Substitutions in a minibinder against Mini-ribonuclease 3

The target is Mini-ribonuclease 3 from Bacillota.

Target sequence: MEENIIKRDPKLMSPLQLAYIGDVVYELYVRSFLVETTDLNVNQLHKNAVKFVKAEAQAEVAKEIMDILSDEEVRIFKRGRNAKSGSIPKNAKLIDYKHATGFESLLGYLYILNRKERIDELFEIAKKFIKR

Starting binder sequence: GKSEKEKAKELYKRFKKFLIALLKLAIEALQNNPDPDELRRFFKLQAKKFEKRLLRKVKEGDDDDDEEEKKEFLAEIRKAMQ

Predicted starting complex, target first:
């Protein structure tokens, strides 16, 4: 029931706070997928997890999912993408960092609203980039 | 082979428990209005430290319960956010 889901309103949270939650959520999804579908050893699992959660990889996923986002989801993504940050990671292009932050903000938003099925749908697209 | 895949599953299982606890702590931290960038960097650093420790334990075959170490990391995180 929707009223049980909305006890916390993520629209009042900052985009960067949402992005933190989304970062953790995406780590869980990527690592679960790698463990469940590959025979990677411990070192390979770690290296592949890092490879697929870094800003460049997330930016690729973000660009691919834009066509299937609702208007609400696009607004949340753009808030995160456009958020001002005190520092930019040295190893990432600004454009990739911004898209990754938008993507993570969207995932955090969906997680707080308990929209797990929607996160699963978006991750189906991300899997294509991880399998590649 | 098989033992390497089993080590990877063990690492993920232990790390997953920590990430879930870290997510709950992040929700609590939002009440204190911390700097979003500092919050994000701080938690990423703590997750990285915890994963490194787990990698050593798994490679060494250390089966010790991680719950006490997890509690210690989370307590340090809570203190740092105050």
């Amino acid at each position: 029931m929707e009223e049980n889901i909305i006890k916390r309103d993520p629209k009042l949270m900052s985009p960067l706070q949402l992005a933190y939650i989304g970062d953790v959520v995406y780590e869980l999804y990527v690592r679960s997928f790698l463990v469940e579908t590959t025979d990677l050893n411990v070192n390979q699992l770690h290296k592949n997890a890092v490879k697929f959660v870094k800003a460049e990889a997330q930016a690729e996923v973000a660009k691919e999912i834009m066509d299937i986002l609702s208007d609400e989801e696009v607004r949340i993504f753009k808030r995160g993408r456009n958020a001002k940050s005190g520092s930019i990671p040295k190893n990432a292009k600004l454009i990739d960092y911004k898209h990754a932050t938008g993507f993570e903000s969207l995932l955090g938003y969906l997680y707080i609203l308990n929209r797990k099925e929607r996160i699963d749908e978006l991750f189906e697209i991300a899997k294509k980039f991880i399998k590649r | 082979g098989k033992s390497e895949k089993e080590k990877a599953k063990e690492l993920y299982k232990r790390f997953k428990k920590f990430l879930i606890a870290l997510l709950k702590l992040a929700i609590e931290a939002l009440q204190n209005n911390p700097d979003p960038d500092e919050l994000r960097r701080f938690f990423k650093l703590q997750a990285k430290k915890f994963e490194k420790r787990l990698l050593r334990k798994v490679k060494e075959g250390d089966d010790d319960d991680d719950e006490e170490e997890k509690k210690e990391f989370l307590a340090e995180i809570r203190k740092a956010m105050q």

All structures and outcomes here come from computational prediction, and none has been confirmed by experiment.

1. The first design is Q31N+K59Q. Binder Q31, in helix 1, has no stable target contact, while K59, in helix 2, hydrogen bonds to target N43. The pair comes out ahead in the prediction and becomes the working design. N31 hydrogen bonds to the backbone of target I5, and Q59 rests against target V42. Either could account for the gain.

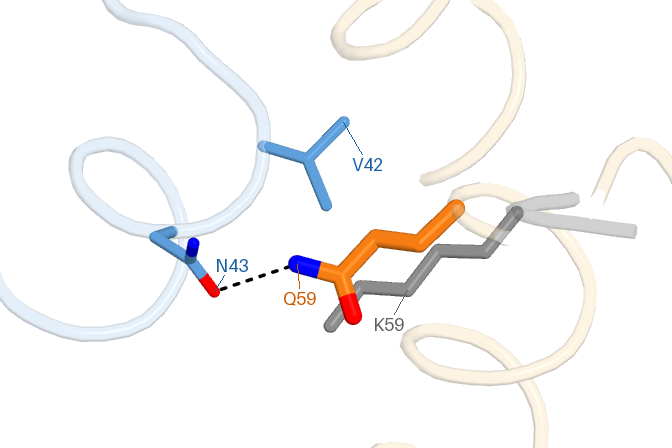
K59Q beside target V42 and N43, with the old side chain gray, the new one orange and target residues blue. Only one of the repeated predictions is pictured each time, with dashes for its possible hydrogen bonds; the description keeps to bonds found in a majority of the models.

2. F15D replaces a helix 1 ring that lies against target R31. The prediction puts it far behind the working design, and the binder can no longer be placed reliably. Aspartate could in principle pair with arginine, but the position probably depends on nonpolar bulk.

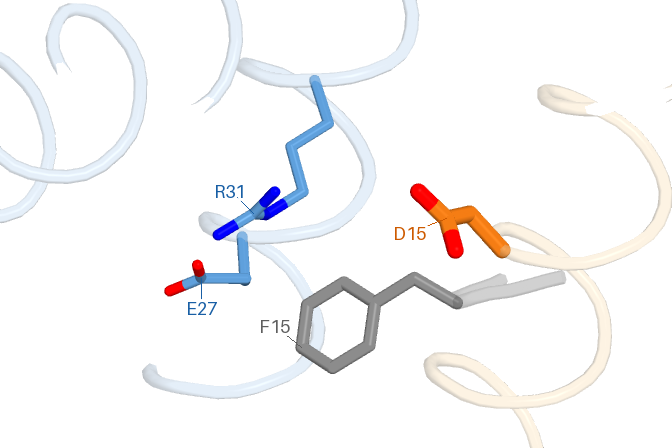
F15D, overlaid on the earlier pose, with target E27 and R31.

3. A26V enlarges a helix 1 alanine that touches target Y20. It comes out behind. Valine still meets Y20, while target V24 loses binder L22 and gains binder F43. A branched side chain may force the neighboring packing to shift.

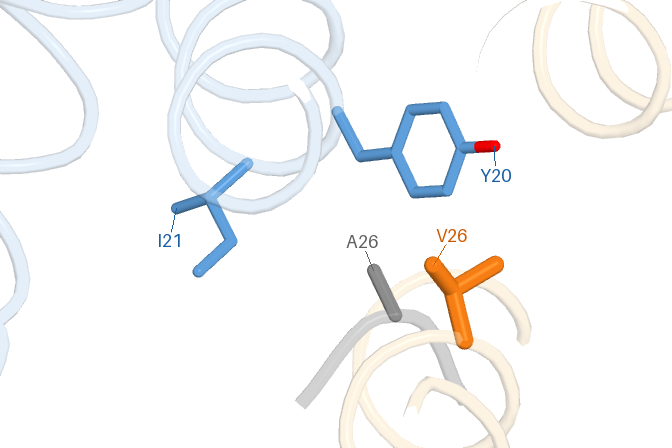
A26V with target Y20 and I21.

4. L23I+L55M alters both helices. Binder L23 contacts target I21, V24, V25 and Y111, and L55 contacts target V42 and H46. This design finishes ahead, and both substitutions are carried forward. I23 keeps only V24 and Y111, while M55 adds target N43. Binder K16 and L19 also pick up target L28 and V24, respectively. Flexible methionine may fit its patch better, though its share cannot be separated from isoleucine's.

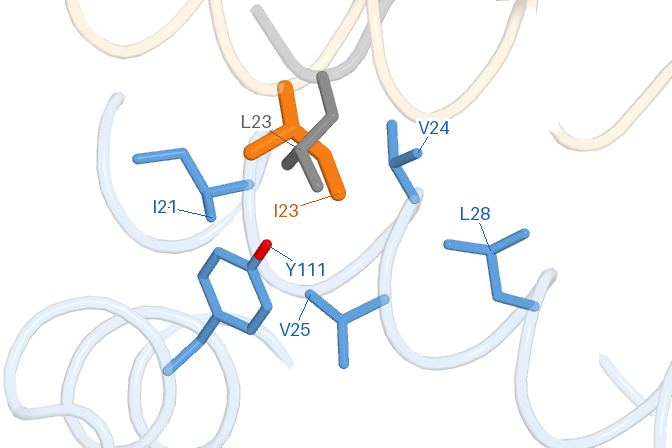
L23I among target I21, V24, V25, L28 and Y111.

5. L11G removes a helix 1 side chain that leans on target V42. It falls far behind, with no dependable predicted placement. Glycine likely costs both the hydrophobic contact and some helix stability.

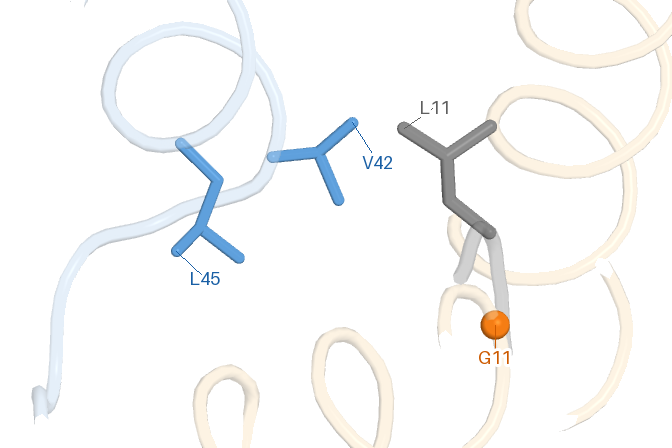
L11G near target V42 and L45.

6. In E4Y+M55S, the helix 1 glutamate starts against target N41, and the methionine against target V42, N43 and H46. The result is far behind the working design. Y4 stays on N41, but S55 only grazes V42, and binder E51 and Q59 lose their packing on this patch. Serine is probably too short and polar to cover it.

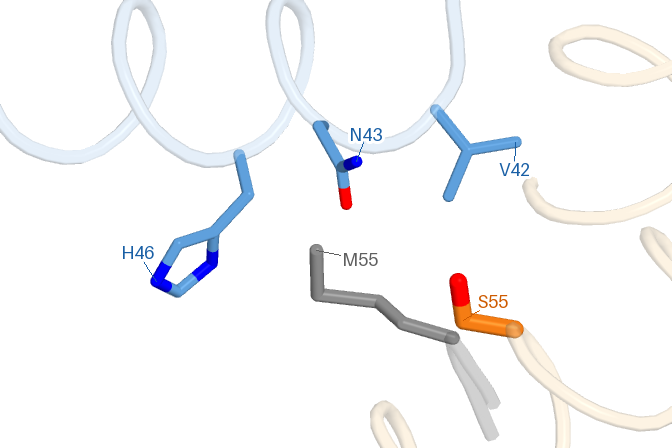
M55S with target V42, N43 and H46.

7. K16W+I27L changes helix 1 residues touching target L28 and I112, respectively. In the prediction it trails by a wide margin. W16 remains on L28, L27 moves to target I21, and binder R40 loses its hydrogen bond to target T101. These modest shifts do not readily explain so large a drop.

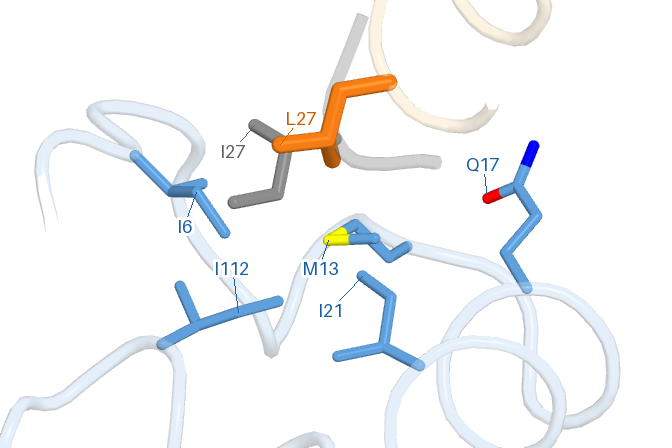
I27L with target I6, M13, Q17, I21 and I112.

8. A26N puts an amide where the working design's alanine just brushes target I21. It lands behind. N26 sits against target Y20, as valine did, and the two results suggest that this spot prefers a very small side chain.

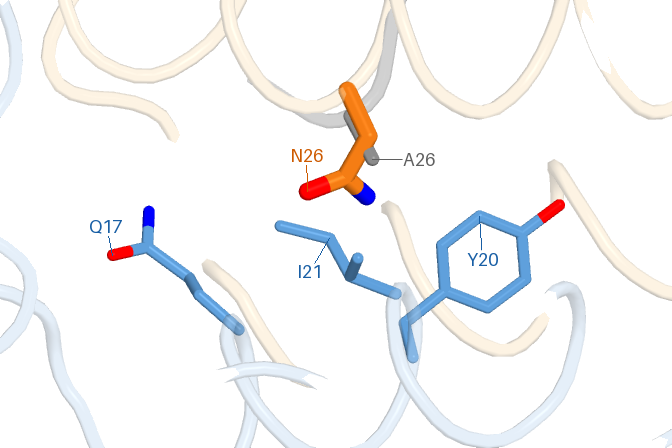
A26N beside target Q17, Y20 and I21.

9. R40Y+Q59W brings two aromatics into helix 2. Binder R40 lies on target Y20, hydrogen bonds to T101 and forms a salt bridge with E104; binder Q59 touches target V42. The pair comes out far behind. Y40 retains only Y20, W59 finds no lasting partner, and binder E51 and M55 stop packing against target H46. Losing the charge pair is one plausible cause.

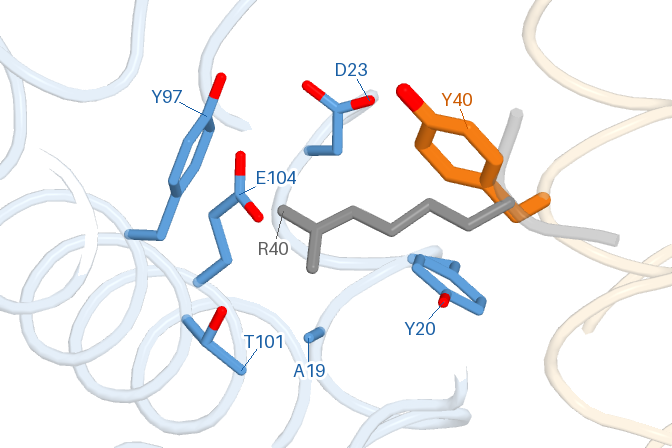
R40Y with target Y20, D23, T101 and E104.

10. R41N shortens a helix 2 residue that skims target S87. The prediction is about level, and the substitution is not kept. The asparagine lightly touches target S87 and Y97, suggesting a peripheral position where the charge matters little.

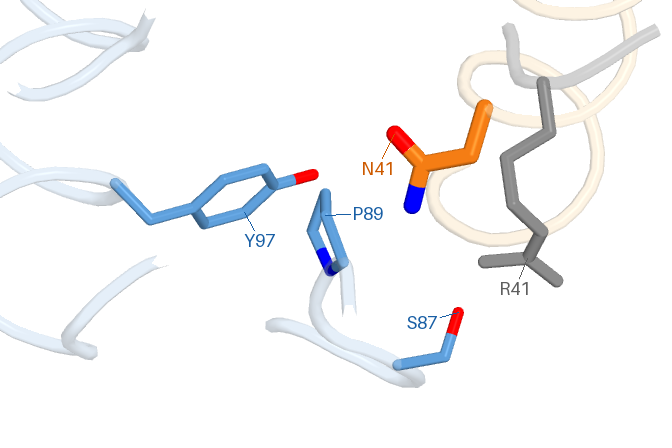
R41N near target S87, P89 and Y97.

11. E4Y now appears alone, replacing the glutamate on target N41. It comes out behind. Tyrosine spreads over target D39, L40 and N41, so wider contact brings no benefit here, for reasons that are unclear. The drop is smaller than in design 6, which implies that M55S did additional harm there.

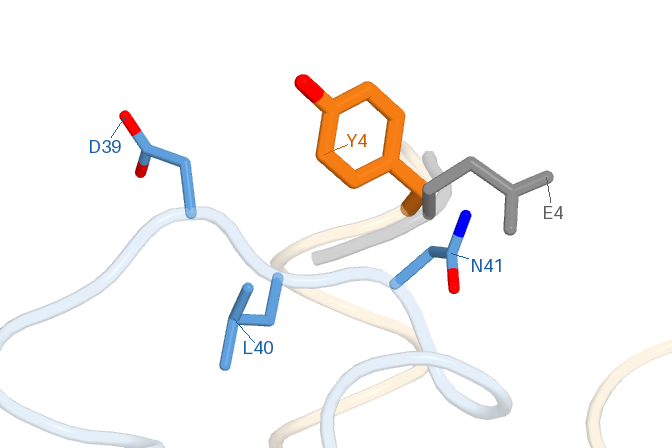
E4Y with target D39, L40 and N41.

12. Y12I+D37M replaces a helix 1 tyrosine lying across target R31, S32 and V35, and a helix 2 aspartate that hydrogen bonds to target Y97 and the G86 backbone. This design ends up far behind. I12 trades S32 for target L45, and M37 rests on target S87 and P89. Methionine cannot replace those hydrogen bonds, and losing the broad ring may also hurt.

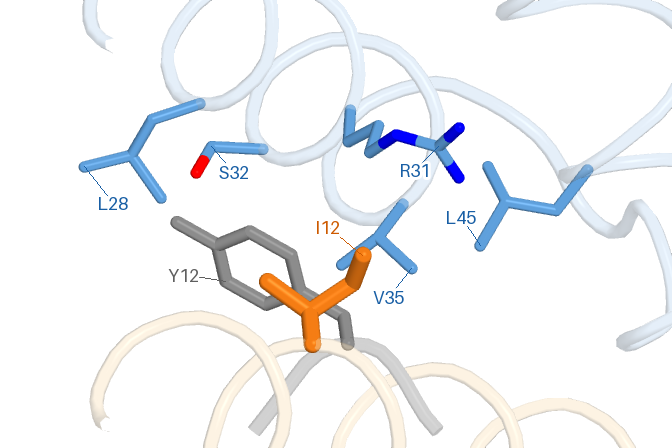
Y12I with target R31, S32, V35 and L45.

13. K9R+F15M changes helix 1 residues that meet target V35 and R31, respectively. The prediction places it behind. R9 keeps V35, but M15 hardly reaches R31. Together with F15D, this hints that a flat ring suits that arginine, although K9R may contribute.

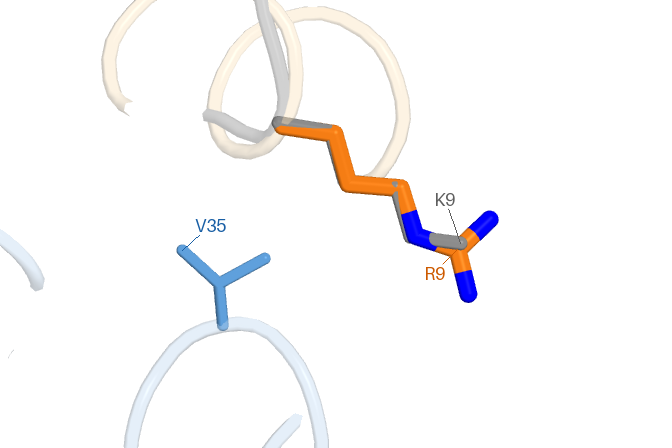
K9R beside target V35.

14. In L30I+F43R, the helix 1 leucine contacts target R8, M13 and Q17, and the helix 2 phenylalanine brushes target Y20. The combination comes out behind. I30 touches target M13, Q17 and I21, and its backbone hydrogen bonds to R8. R43 contacts target Y20 and V24, hydrogen bonds to the Y20 backbone and pairs with D23. The cost of partly burying a charge near binder R40, which loses target T101, might outweigh these additions.

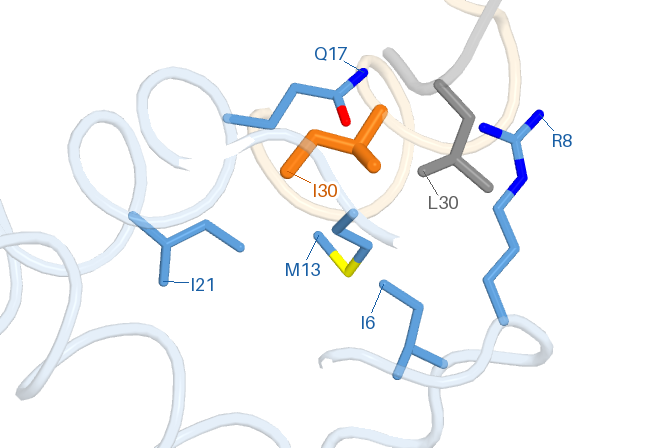
L30I with target R8, M13, Q17 and I21.

15. A8L+M55I replaces a helix 1 alanine against target N41 and the methionine spanning target V42, N43 and H46. It drops far behind. L8 only skims target V35, I55 keeps just V42, and binder E4 leaves N41. Crowding at position 8, shorter reach at 55, or both may loosen this end of the interface.

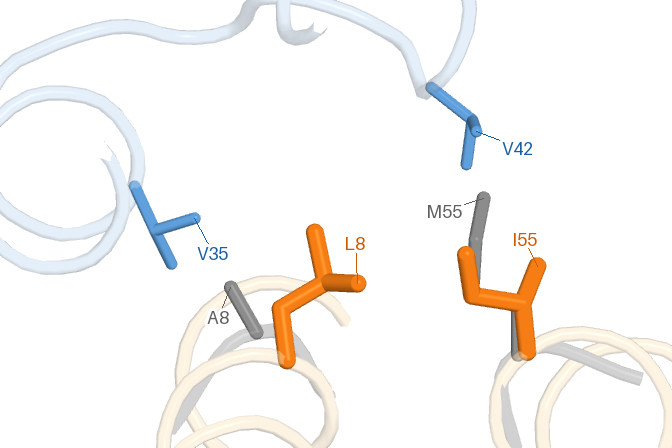
A8L+M55I with target V35 and V42, the old binder overlaid on the new pose.

16. L22A+R40A trims a helix 1 leucine that grazes target V24 and the arginine engaging target Y20, T101 and E104. The design trails in the prediction. Each alanine makes only faint contact with Y20. As in design 9, the missing salt bridge is a likely factor, though neither design isolates it.

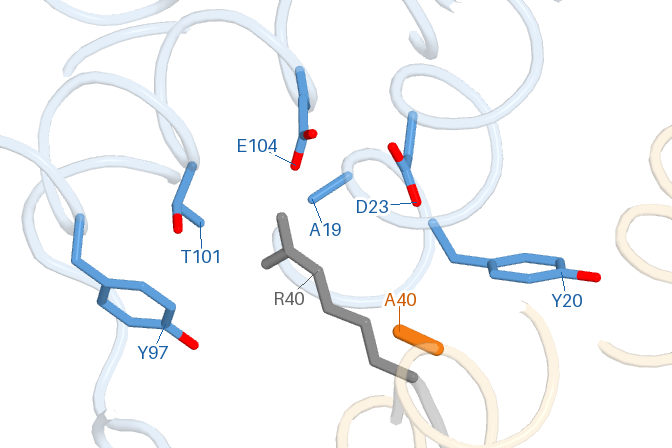
R40A with target Y20, D23, T101 and E104.

17. A29L enlarges a helix 1 residue with no persistent target contact. It comes out ahead and joins the working design. Leucine has no steady partner on the target either, so the effect is presumably indirect. Binder P36 gains target Y20 and binder R40 exchanges its T101 hydrogen bond for a salt bridge with target D23, while binder K5 and Q59 lose packing on target D39 and V42.

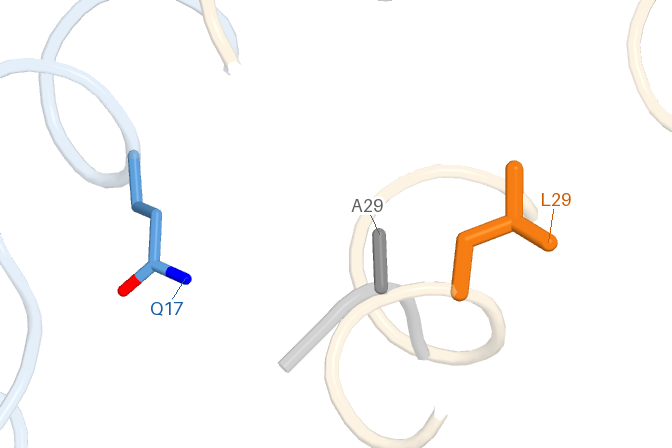
A29L with target Q17.

18. Y12F+I27K changes the tyrosine that covers target R31, S32 and V35 and hydrogen bonds to S32, plus an isoleucine now resting on target I6. The prediction leaves it far behind. F12 preserves the packing without the hydrogen bond, K27 scarcely touches I6, and binder P36 and L39 lose target Y20. Both the missing hydroxyl and a charge beside a nonpolar patch could matter.

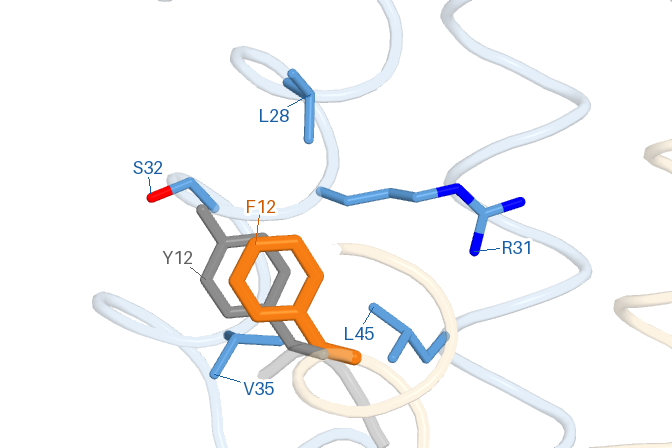
Y12F with target R31, S32 and V35.

The best overall is design 17, carrying L23I+A29L+Q31N+L55M+K59Q. It comes out far ahead of the start, with a confidently predicted interface.

Final binder sequence: GKSEKEKAKELYKRFKKFLIALIKLAIELLNNNPDPDELRRFFKLQAKKFEKRLMRKVQEGDDDDDEEEKKEFLAEIRKAMQ

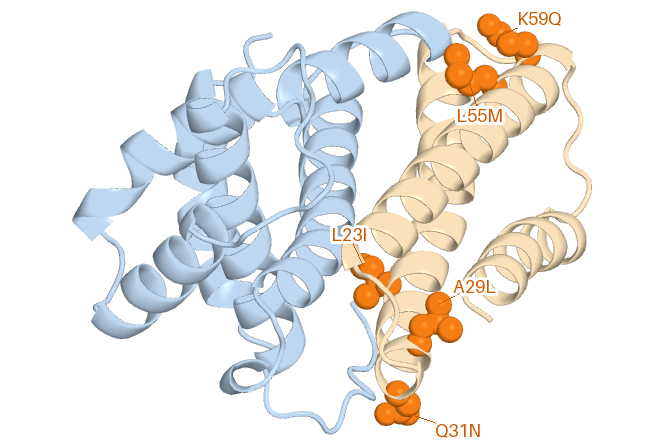
The final complex, with the target pale blue, the binder pale orange and side chains that differ from the start as orange spheres.

For this target, the predictions favor a largely nonpolar face on binder helix 1: L11 on target V42, Y12 and F15 around target R31, L19 and I23 over target V24, and I27 and L30 toward target I6 and M13. Binder position 26 does best small, as may position 8, while leucine at 29 appears to help indirectly.

On helix 2, the favored design supplies positive charge from R40 to target D23 and E104 and from K44 to D23. Binder D37 hydrogen bonds to the target loop at S85 and G86, binder E51 pairs with target R31, and a long, flexible M55 covers target V42, N43 and H46.

The predictions argue against glycine at binder position 11, aspartate at 15, tyrosine at 4 and larger residues at 26. With less certainty, since the substitutions came in pairs, they also discourage replacing Y12, removing the charge at 40 or shortening M55.